Biochemist: The target is the regulatory protein RecX from Bacteroidota: MEYKKKKKEISVASALSKAMFICSRQEKCSYDIRKKLNDWEISSDDQDQIIQTLVEEKFLNEERYTNFYARDKFRFNRWGRIKIAHHLKQKQISEHLILDAIDQFDENEYNQNLHDILFSKIKTTKEKDPYQLRAKLFRFAQGRGFESQLSLKIINELISDTN

The starting minibinder is: MREQVEEYRRTYVAFRDGRIDVTRAEFRRMAVALVDLWEDRYGASLPGETSDEAQEFLHSFARIQRGFLDLFAAQ

Here is the predicted structure of the unmutated complex.
């Protein structure tokens, strides 16, 4: 019987080492690592063992990840709470961790982020009709995940100031 | 490789113990330099099987990295 050598599957030990390396370079959640392990064709039982080891050795921590993700998207992408929470839900993060993370934002900085992205949008928009401009800005703010009442308040302030 | 990882470990221990100060920028530069050295030495062995020596590096590096990240978070 001839032994055929296919492209080597990654052993559990190798997958664990690679996963540790990935987690050491960037915060990850269990969902992210399971996707990698699936791509590497690691069995479900072995995935559970790898995830358990990563958690025990503090390479994975769902609360730490959630807080890092929320702060990163809030500060650098200037996303609103609604969009941040939506993406965290897709990563199967528990509701209470999500709410705790997005409730920590400084409200003045949060409002300033929305103000700044709307101000920039006004400068690039050629819409002259005030009603249509308001609608365009509102849809833009909604696309970034900001609350409707806050968005309308800041839009009204900006349109008054630019006149 | 082992020498560079051991120097990295000694830097972590000294920082942990308060004997030196390490900025986040210095930490990132050290981490990038070690990853670049690893990639030059072993090539892009991902997604394939990694040698025992490469696994030893990844384990040591990852644990030191986690240690630094924990210290910065405590600040």
């Amino acid at each position: 019987m001839e032994y055929k050598k296919k492209k080597k599957e990654i052993s559990v030990a190798s997958a664990l080492s690679k996963a540790m390396f990935i987690c050491s370079r960037q915060e990850k959640c269990s969902y992210d690592i399971r996707k990698k392990l699936n791509d590497w064709e690691i069995s479900s039982d072995d995935q559970d063992q790898i995830i358990q080891t990563l958690v025990e050795e503090k390479f994975l921590n769902e609360e730490r990840y959630t807080n890092f993700y929320a702060r990163d998207k809030f500060r650098f992408n200037r996303w609103g709470r609604i969009k941040i929470a939506h993406h965290l839900k897709q990563k199967q993060i528990s509701e209470h961790l999500i709410l705790d993370a997005i409730d920590q934002f400084d409200e003045n900085e949060y409002n300033q982020n929305l103000h700044d992205i709307l101000f920039s949008k006004i400068k690039t928009t050629k819409e002259k009709d005030p009603y249509q401009l308001r609608a365009k800005l509102f849809r833009f703010a909604q696309g970034r995940g900001f609350e409707s009442q806050l968005s309308l308040k800041i839009i009204n302030e900006l349109i008054s100031d630019t006149n | 490789m082992r020498e560079q990882v051991e120097e990295y470990r000694r830097t972590y221990v000294a920082f942990r113990d308060g004997r030196i100060d390490v900025t986040r920028a210095e930490f990132r530069r050290m981490a990038v330099a070690l990853v670049d050295l690893w990639e030059d030495r072993y090539g892009a062995s991902l997604p394939g099987e990694t040698s025992d020596e490469a696994q030893e590096f990844l384990h040591s590096f990852a644990r030191i990295q986690r240690g630094f990240l924990d210290l910065f978070a405590a600040q």

All structures and binding outcomes here are computed predictions, not measurements.

Does swapping binder Ser45 to Asn and Pro47 to Tyr strengthen its hold?

Structural biologist: No, predicted binding stays roughly where it was. In the binder's loop, Asn45 gains a backbone hydrogen bond to target Lys18, while Tyr47, like the proline, only grazes the target. The starting design remains our reference for comparison.

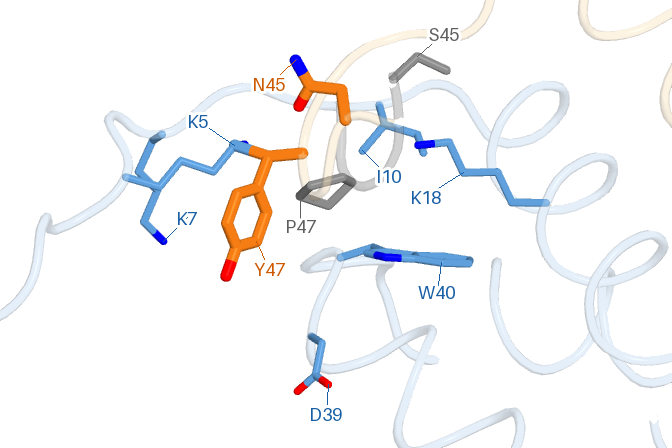
Ser45 to Asn and Pro47 to Tyr near target Ile10, Lys18, Asp39 and Trp40, with old side chains gray, new ones orange and target residues blue. Each close-up shows one of several predicted models, with close polar atoms joined by dashes; a bond that most other predictions lack is treated as absent in the text.

Biochemist: Would the binder lose grip with Leu58 to Glu?

Structural biologist: Yes, its predicted grip loosens. Leu58, on helix 3, rests against target Ser17 and Phe21, and the glutamate design has no reliable placement. A charge probably suits that aromatic surface poorly.

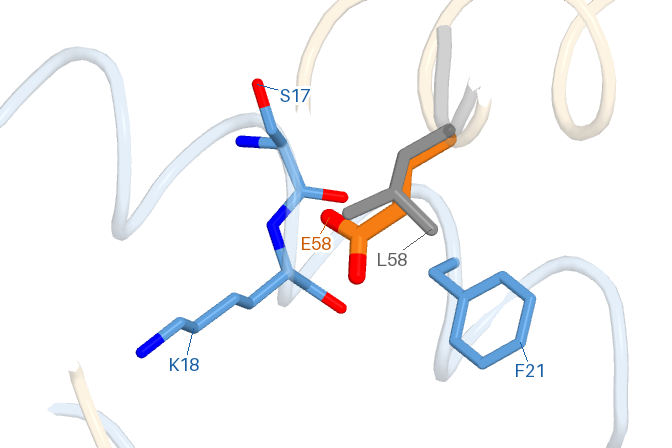
Leu58 to Glu, overlaid on the reference pose, beside target Ser17, Lys18 and Phe21.

Biochemist: Does Trp38 to Leu make the binder stick better?

Structural biologist: Yes, predicted binding improves greatly, and this becomes the reference. Trp38, on helix 2, has no consistent target contact, whereas leucine settles against target Phe21. Binder Ala44 also reaches that ring, binder Glu39 forms a salt bridge with target Arg25, and a backbone bond to target Lys18 passes from binder Gly48 to Gly43. The smaller hydrophobic side chain may let this whole region fit more closely.

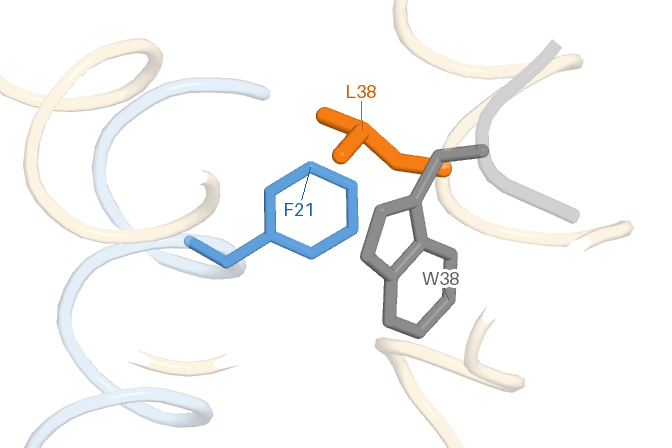
Trp38 to Leu beside target Phe21.

Biochemist: Tighter or looser after Val32 to Asn together with Gln65 to Thr?

Structural biologist: Tighter in the prediction, so both join the reference. On helix 2, Asn32 hydrogen-bonds to target Arg25, where valine made no lasting contact. On helix 3, Thr65 still touches target Ser24 but lacks glutamine's bond to its backbone. Bonds from binder Gly43 to target Lys18 and binder Ser45 to target Arg25 also disappear. Neither swap can take the credit alone.

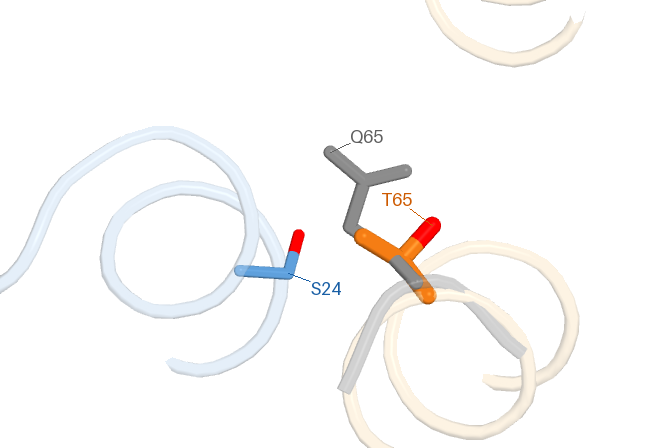
Gln65 to Thr beside target Ser24.

Biochemist: Does pairing Arg63 to His with Arg66 to Trp strengthen the hold?

Structural biologist: No, predicted binding gets far weaker, with no dependable bound arrangement. On helix 3, Arg63 forms a salt bridge with target Glu57 and Arg66 with target Glu27, and both lie against target Phe59. Losing those charge pairs is a likely cause, though this design cannot separate the swaps.

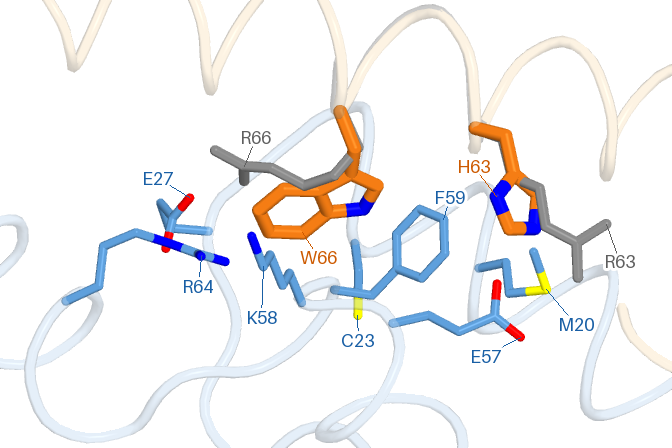
Arg63 to His and Arg66 to Trp, overlaid on the reference pose, near target Glu27, Glu57 and Phe59.

Biochemist: Would the current reference lose grip with Leu58 to Glu?

Structural biologist: Yes, the modelled grip loosens here too. Glu58 keeps contact with target Phe21 and forms a salt bridge with target Lys18, but leaves target Ser17. The binder's loop contacts rearrange, with Leu46, Glu49 and Thr50 losing hydrogen bonds while Ser45 and Pro47 gain contacts. The new charge pair apparently cannot replace leucine's hydrophobic fit.

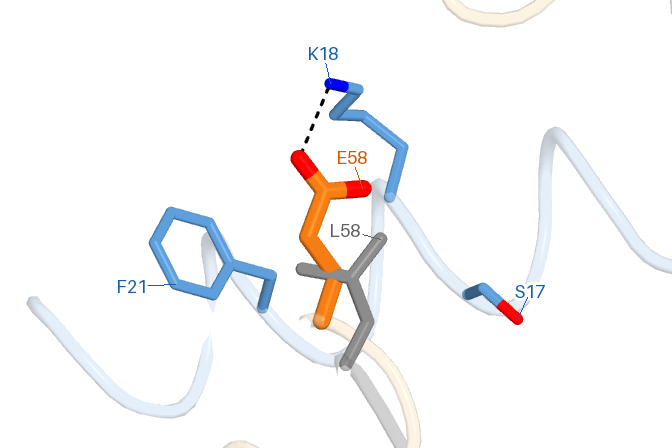
Leu58 to Glu beside target Ser17, Lys18 and Phe21.

Biochemist: In your view, does Arg66 to Gln make it stick better?

Structural biologist: No, predicted binding is much worse. Glutamine loses the salt bridge to target Glu27 and only brushes target Phe59. Arginine's charge and reach seem to outweigh any repulsion from the nearby target Arg64.

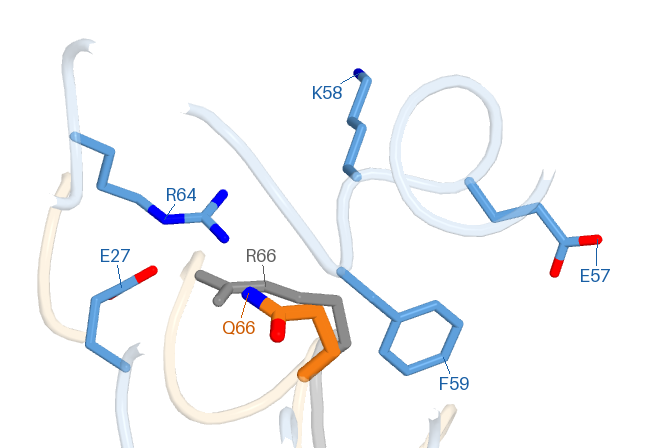
Arg66 to Gln near target Glu27, Phe59 and Arg64.

Biochemist: Tighter or looser after Ala62 to Val?

Structural biologist: Far looser, by prediction. Ala62, on helix 3, nestles against target Met20 and Phe59, and the valine design cannot be placed with confidence. There is probably no room for a branched side chain.

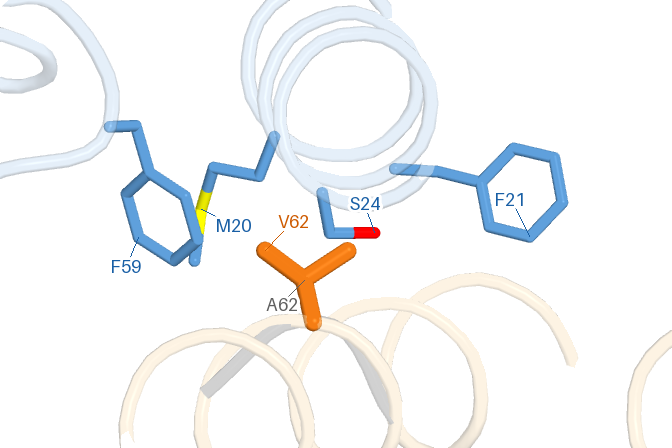
Ala62 to Val, overlaid on the reference pose, near target Met20 and Phe59.

Biochemist: Does Arg66 to Met strengthen the hold?

Structural biologist: No, computed binding gets weaker. Methionine lies against target Phe59 and Ser24 but cannot form the salt bridge with target Glu27. That retained packing may explain why it costs less than glutamine.

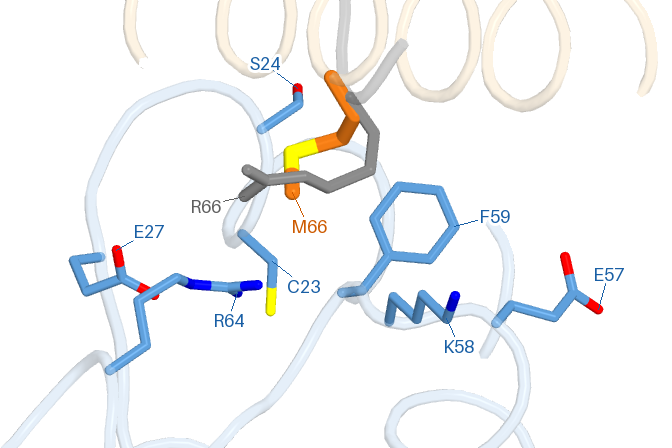
Arg66 to Met near target Ser24, Glu27 and Phe59.

Biochemist: Would a design with Asn32 to Ser and Gln55 to Tyr lose grip?

Structural biologist: Yes, its grip is expected to loosen sharply. Ser32 loses the hydrogen bond to target Arg25. Tyr55, on helix 3, touches target Ala13 and Ser17 just as glutamine does. Either the missing bond or the bulkier ring could be responsible, or both.

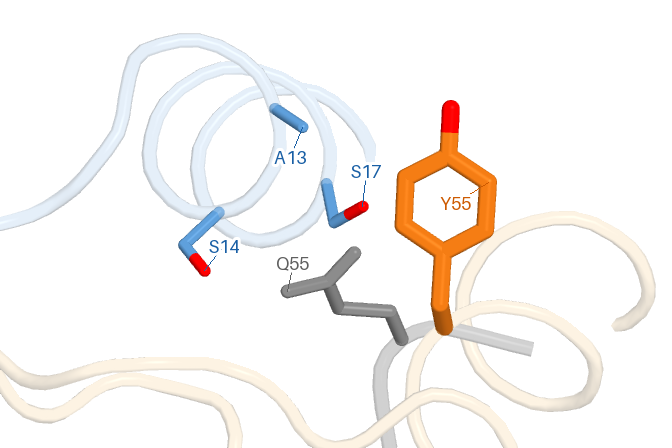
Gln55 to Tyr beside target Ala13, Ser14 and Ser17.

Biochemist: Does Thr50 to Leu help the binder stick?

Structural biologist: No, it makes predicted binding worse. Thr50, in the loop, hydrogen-bonds to target Ser14 through both backbone and side chain. Leucine keeps only the contact with target Lys18. Binder Leu46 and Glu49 also lose hydrogen bonds while Tyr42 and Gly43 gain them, suggesting that the larger side chain displaces the loop.

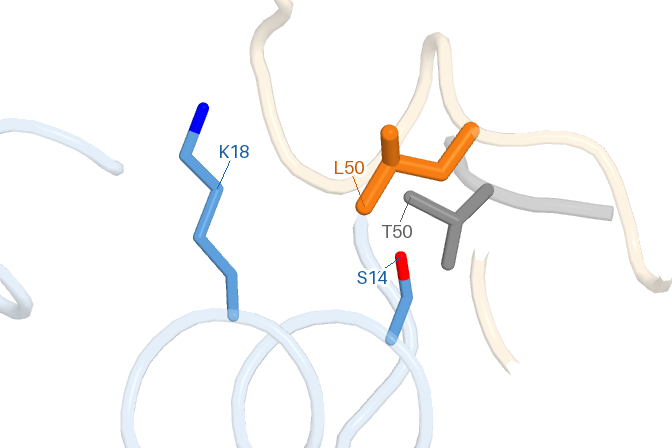
Thr50 to Leu beside target Ser14 and Lys18.

Biochemist: Tighter or looser after Gln55 to Ile?

Structural biologist: Looser, as modelled. Isoleucine keeps the contacts with target Ala13 and Ser17 and adds target Ser14, but binder His59 loses its hydrogen bond to target Ser17. The branched side chain may disturb that neighbor, one helical turn away.

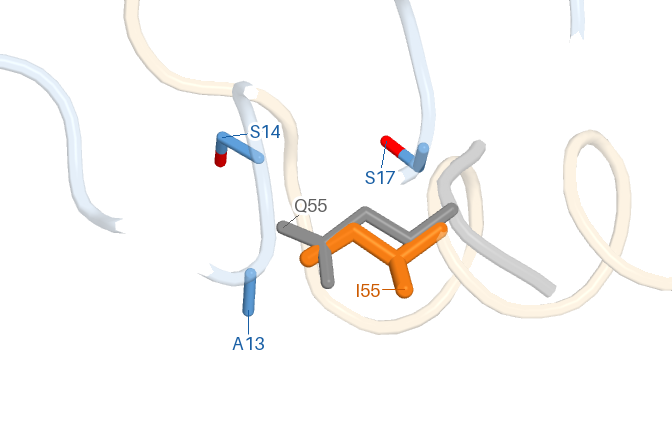
Gln55 to Ile beside target Ala13, Ser14 and Ser17.

Biochemist: Does Thr50 to Ser strengthen the hold?

Structural biologist: No, predicted binding is about the same, so the reference keeps threonine. Serine preserves the backbone bond to target Ser14 while losing the side-chain bond and the contact with target Lys18. Taken with leucine, this suggests that the backbone's position matters most here.

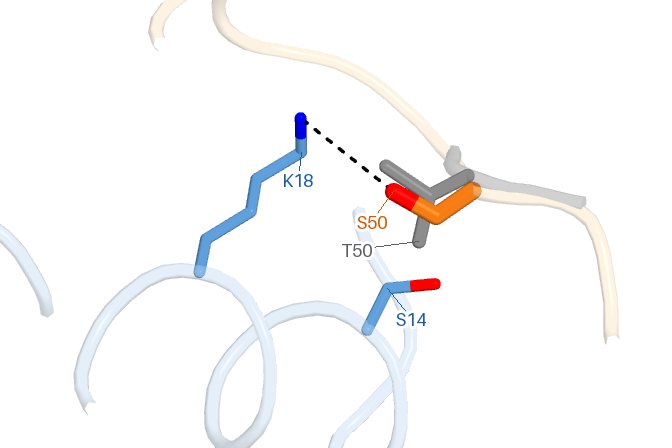
Thr50 to Ser beside target Ser14 and Lys18.

Biochemist: Would Phe61 to Met cost the binder grip?

Structural biologist: Yes, a great deal in the prediction. Phe61, on helix 3, lies against target Phe21 and Arg25, whereas methionine only skims the former. A broad, flat ring probably fits against those aromatic and guanidinium groups better than a flexible chain.

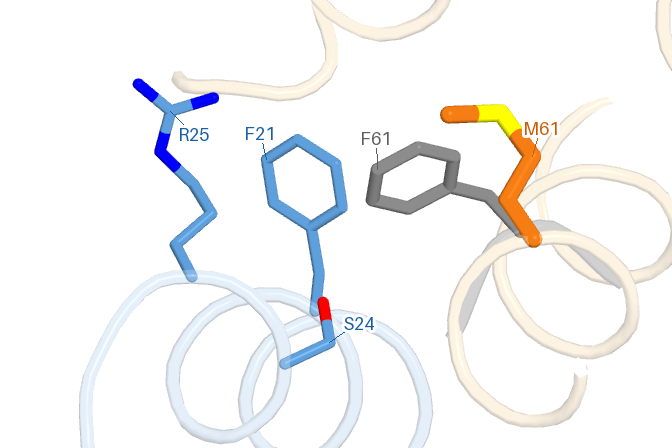
Phe61 to Met near target Phe21 and Arg25.

Biochemist: Does the binder stick better with Arg66 to Glu?

Structural biologist: No, predicted binding is far worse, and no convincing complex emerges. The swap puts a negative charge where arginine pairs with target Glu27, presumably turning attraction into repulsion.

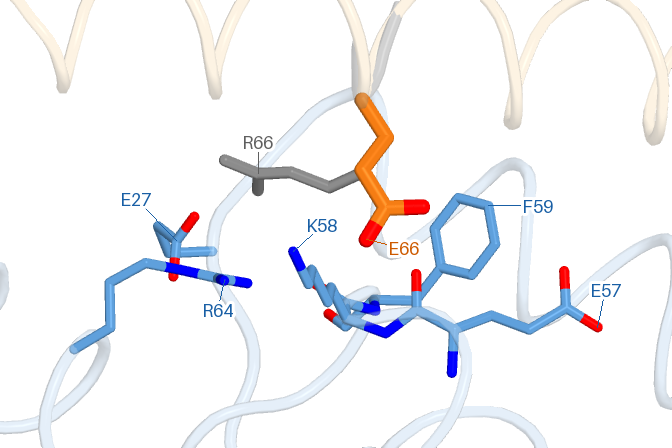
Arg66 to Glu, overlaid on the reference pose, near target Glu27, Phe59 and Arg64.

Biochemist: Tighter or looser after Glu49 to Tyr?

Structural biologist: Looser, the prediction says. Glu49, in the loop, hydrogen-bonds to both the backbone and side chain of target Ser11. Tyrosine loses those bonds and hardly reaches target Ser14, so the carboxylate appears to anchor this end of the loop.

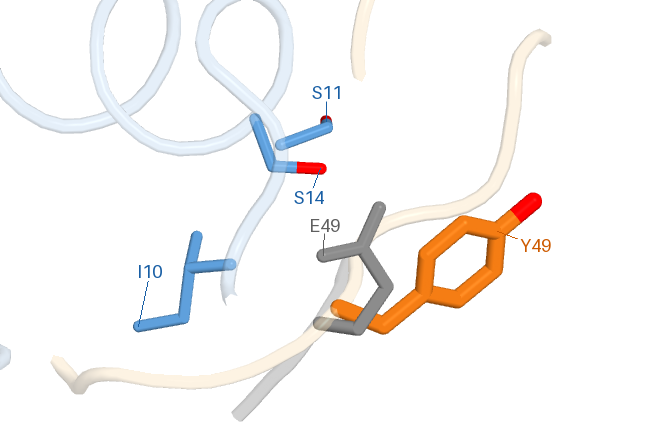
Glu49 to Tyr near target Ser11 and Ser14.

Biochemist: Does Ala62 to Lys strengthen the hold?

Structural biologist: No, computed binding gets much weaker, and the binder's placement becomes uncertain. Lysine brings length and charge to the spot where alanine meets target Met20 and Phe59. As with valine, crowding is the likely problem.

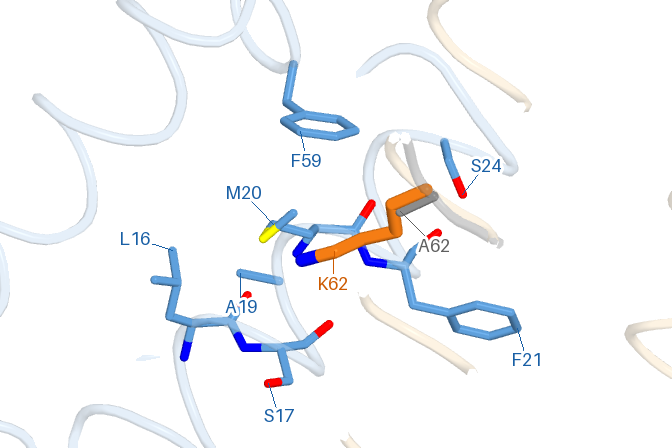
Ala62 to Lys, overlaid on the reference pose, near target Met20 and Phe59.

Biochemist: Would the binder lose grip with Val35 to Gly?

Structural biologist: No, its predicted grip tightens, making this the reference. Val35, on helix 2, touches target Phe21 and Arg25, while glycine instead hydrogen-bonds to that arginine through its backbone. Binder Asp36 gains a salt bridge to the same arginine, binder Gly43 regains its bond to target Lys18, and binder Ser45 meets target Ile22. Glycine usually destabilizes helices, but here it may give the arginine room to approach.

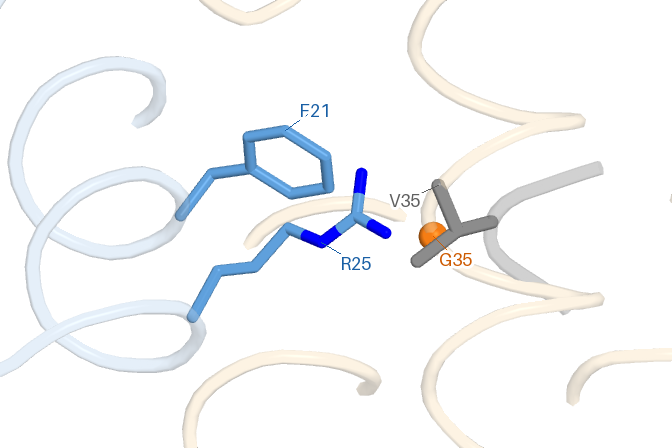
Val35 to Gly beside target Phe21 and Arg25.

Biochemist: Which design is best overall?

Structural biologist: The one carrying Val32 to Asn, Val35 to Gly, Trp38 to Leu and Gln65 to Thr. It is predicted to bind far better than the start, with a confidently modelled interface. Its sequence is: MREQVEEYRRTYVAFRDGRIDVTRAEFRRMANALGDLLEDRYGASLPGETSDEAQEFLHSFARITRGFLDLFAAQ

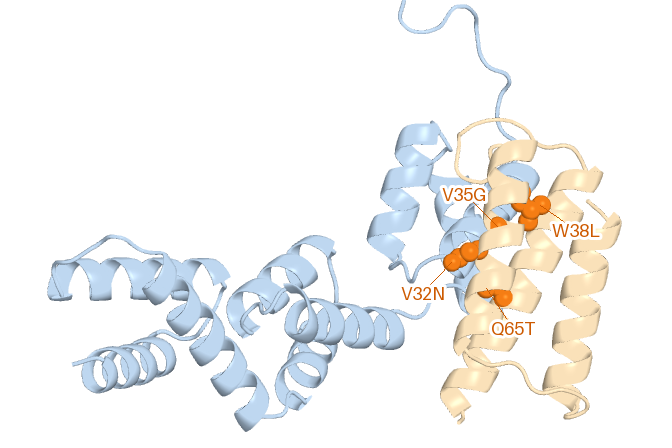
The whole final complex, with the target pale blue, the binder pale orange and side chains that differ from the start as orange spheres.

Biochemist: What does this target want from a binder?

Structural biologist: The predictions favor hydrophobic side chains around target Phe21, with leucines at binder positions 38 and 58 and an aromatic ring at 61. Near target Arg25 they favor space and polar partners, supplied by binder Gly35, Asp36 and Asn32, though the asparagine's own contribution is never isolated.

On helix 3, they favor a tiny Ala62 against target Met20 and Phe59, and a long, positive Arg66 reaching target Glu27. Binder Arg63 pairs similarly with target Glu57, with less direct evidence of its importance. Binder Gln55 and His59 cover target Ser17, while the loop does best with Glu49 facing target Ser11 and threonine or serine at 50 facing target Ser14.

In the binder, they argue against tryptophan at 38, bulky replacements at 49 or 50, isoleucine at 55, glutamate at 58, losing the ring at 61, enlarging 62, and removing or reversing the charge at 66.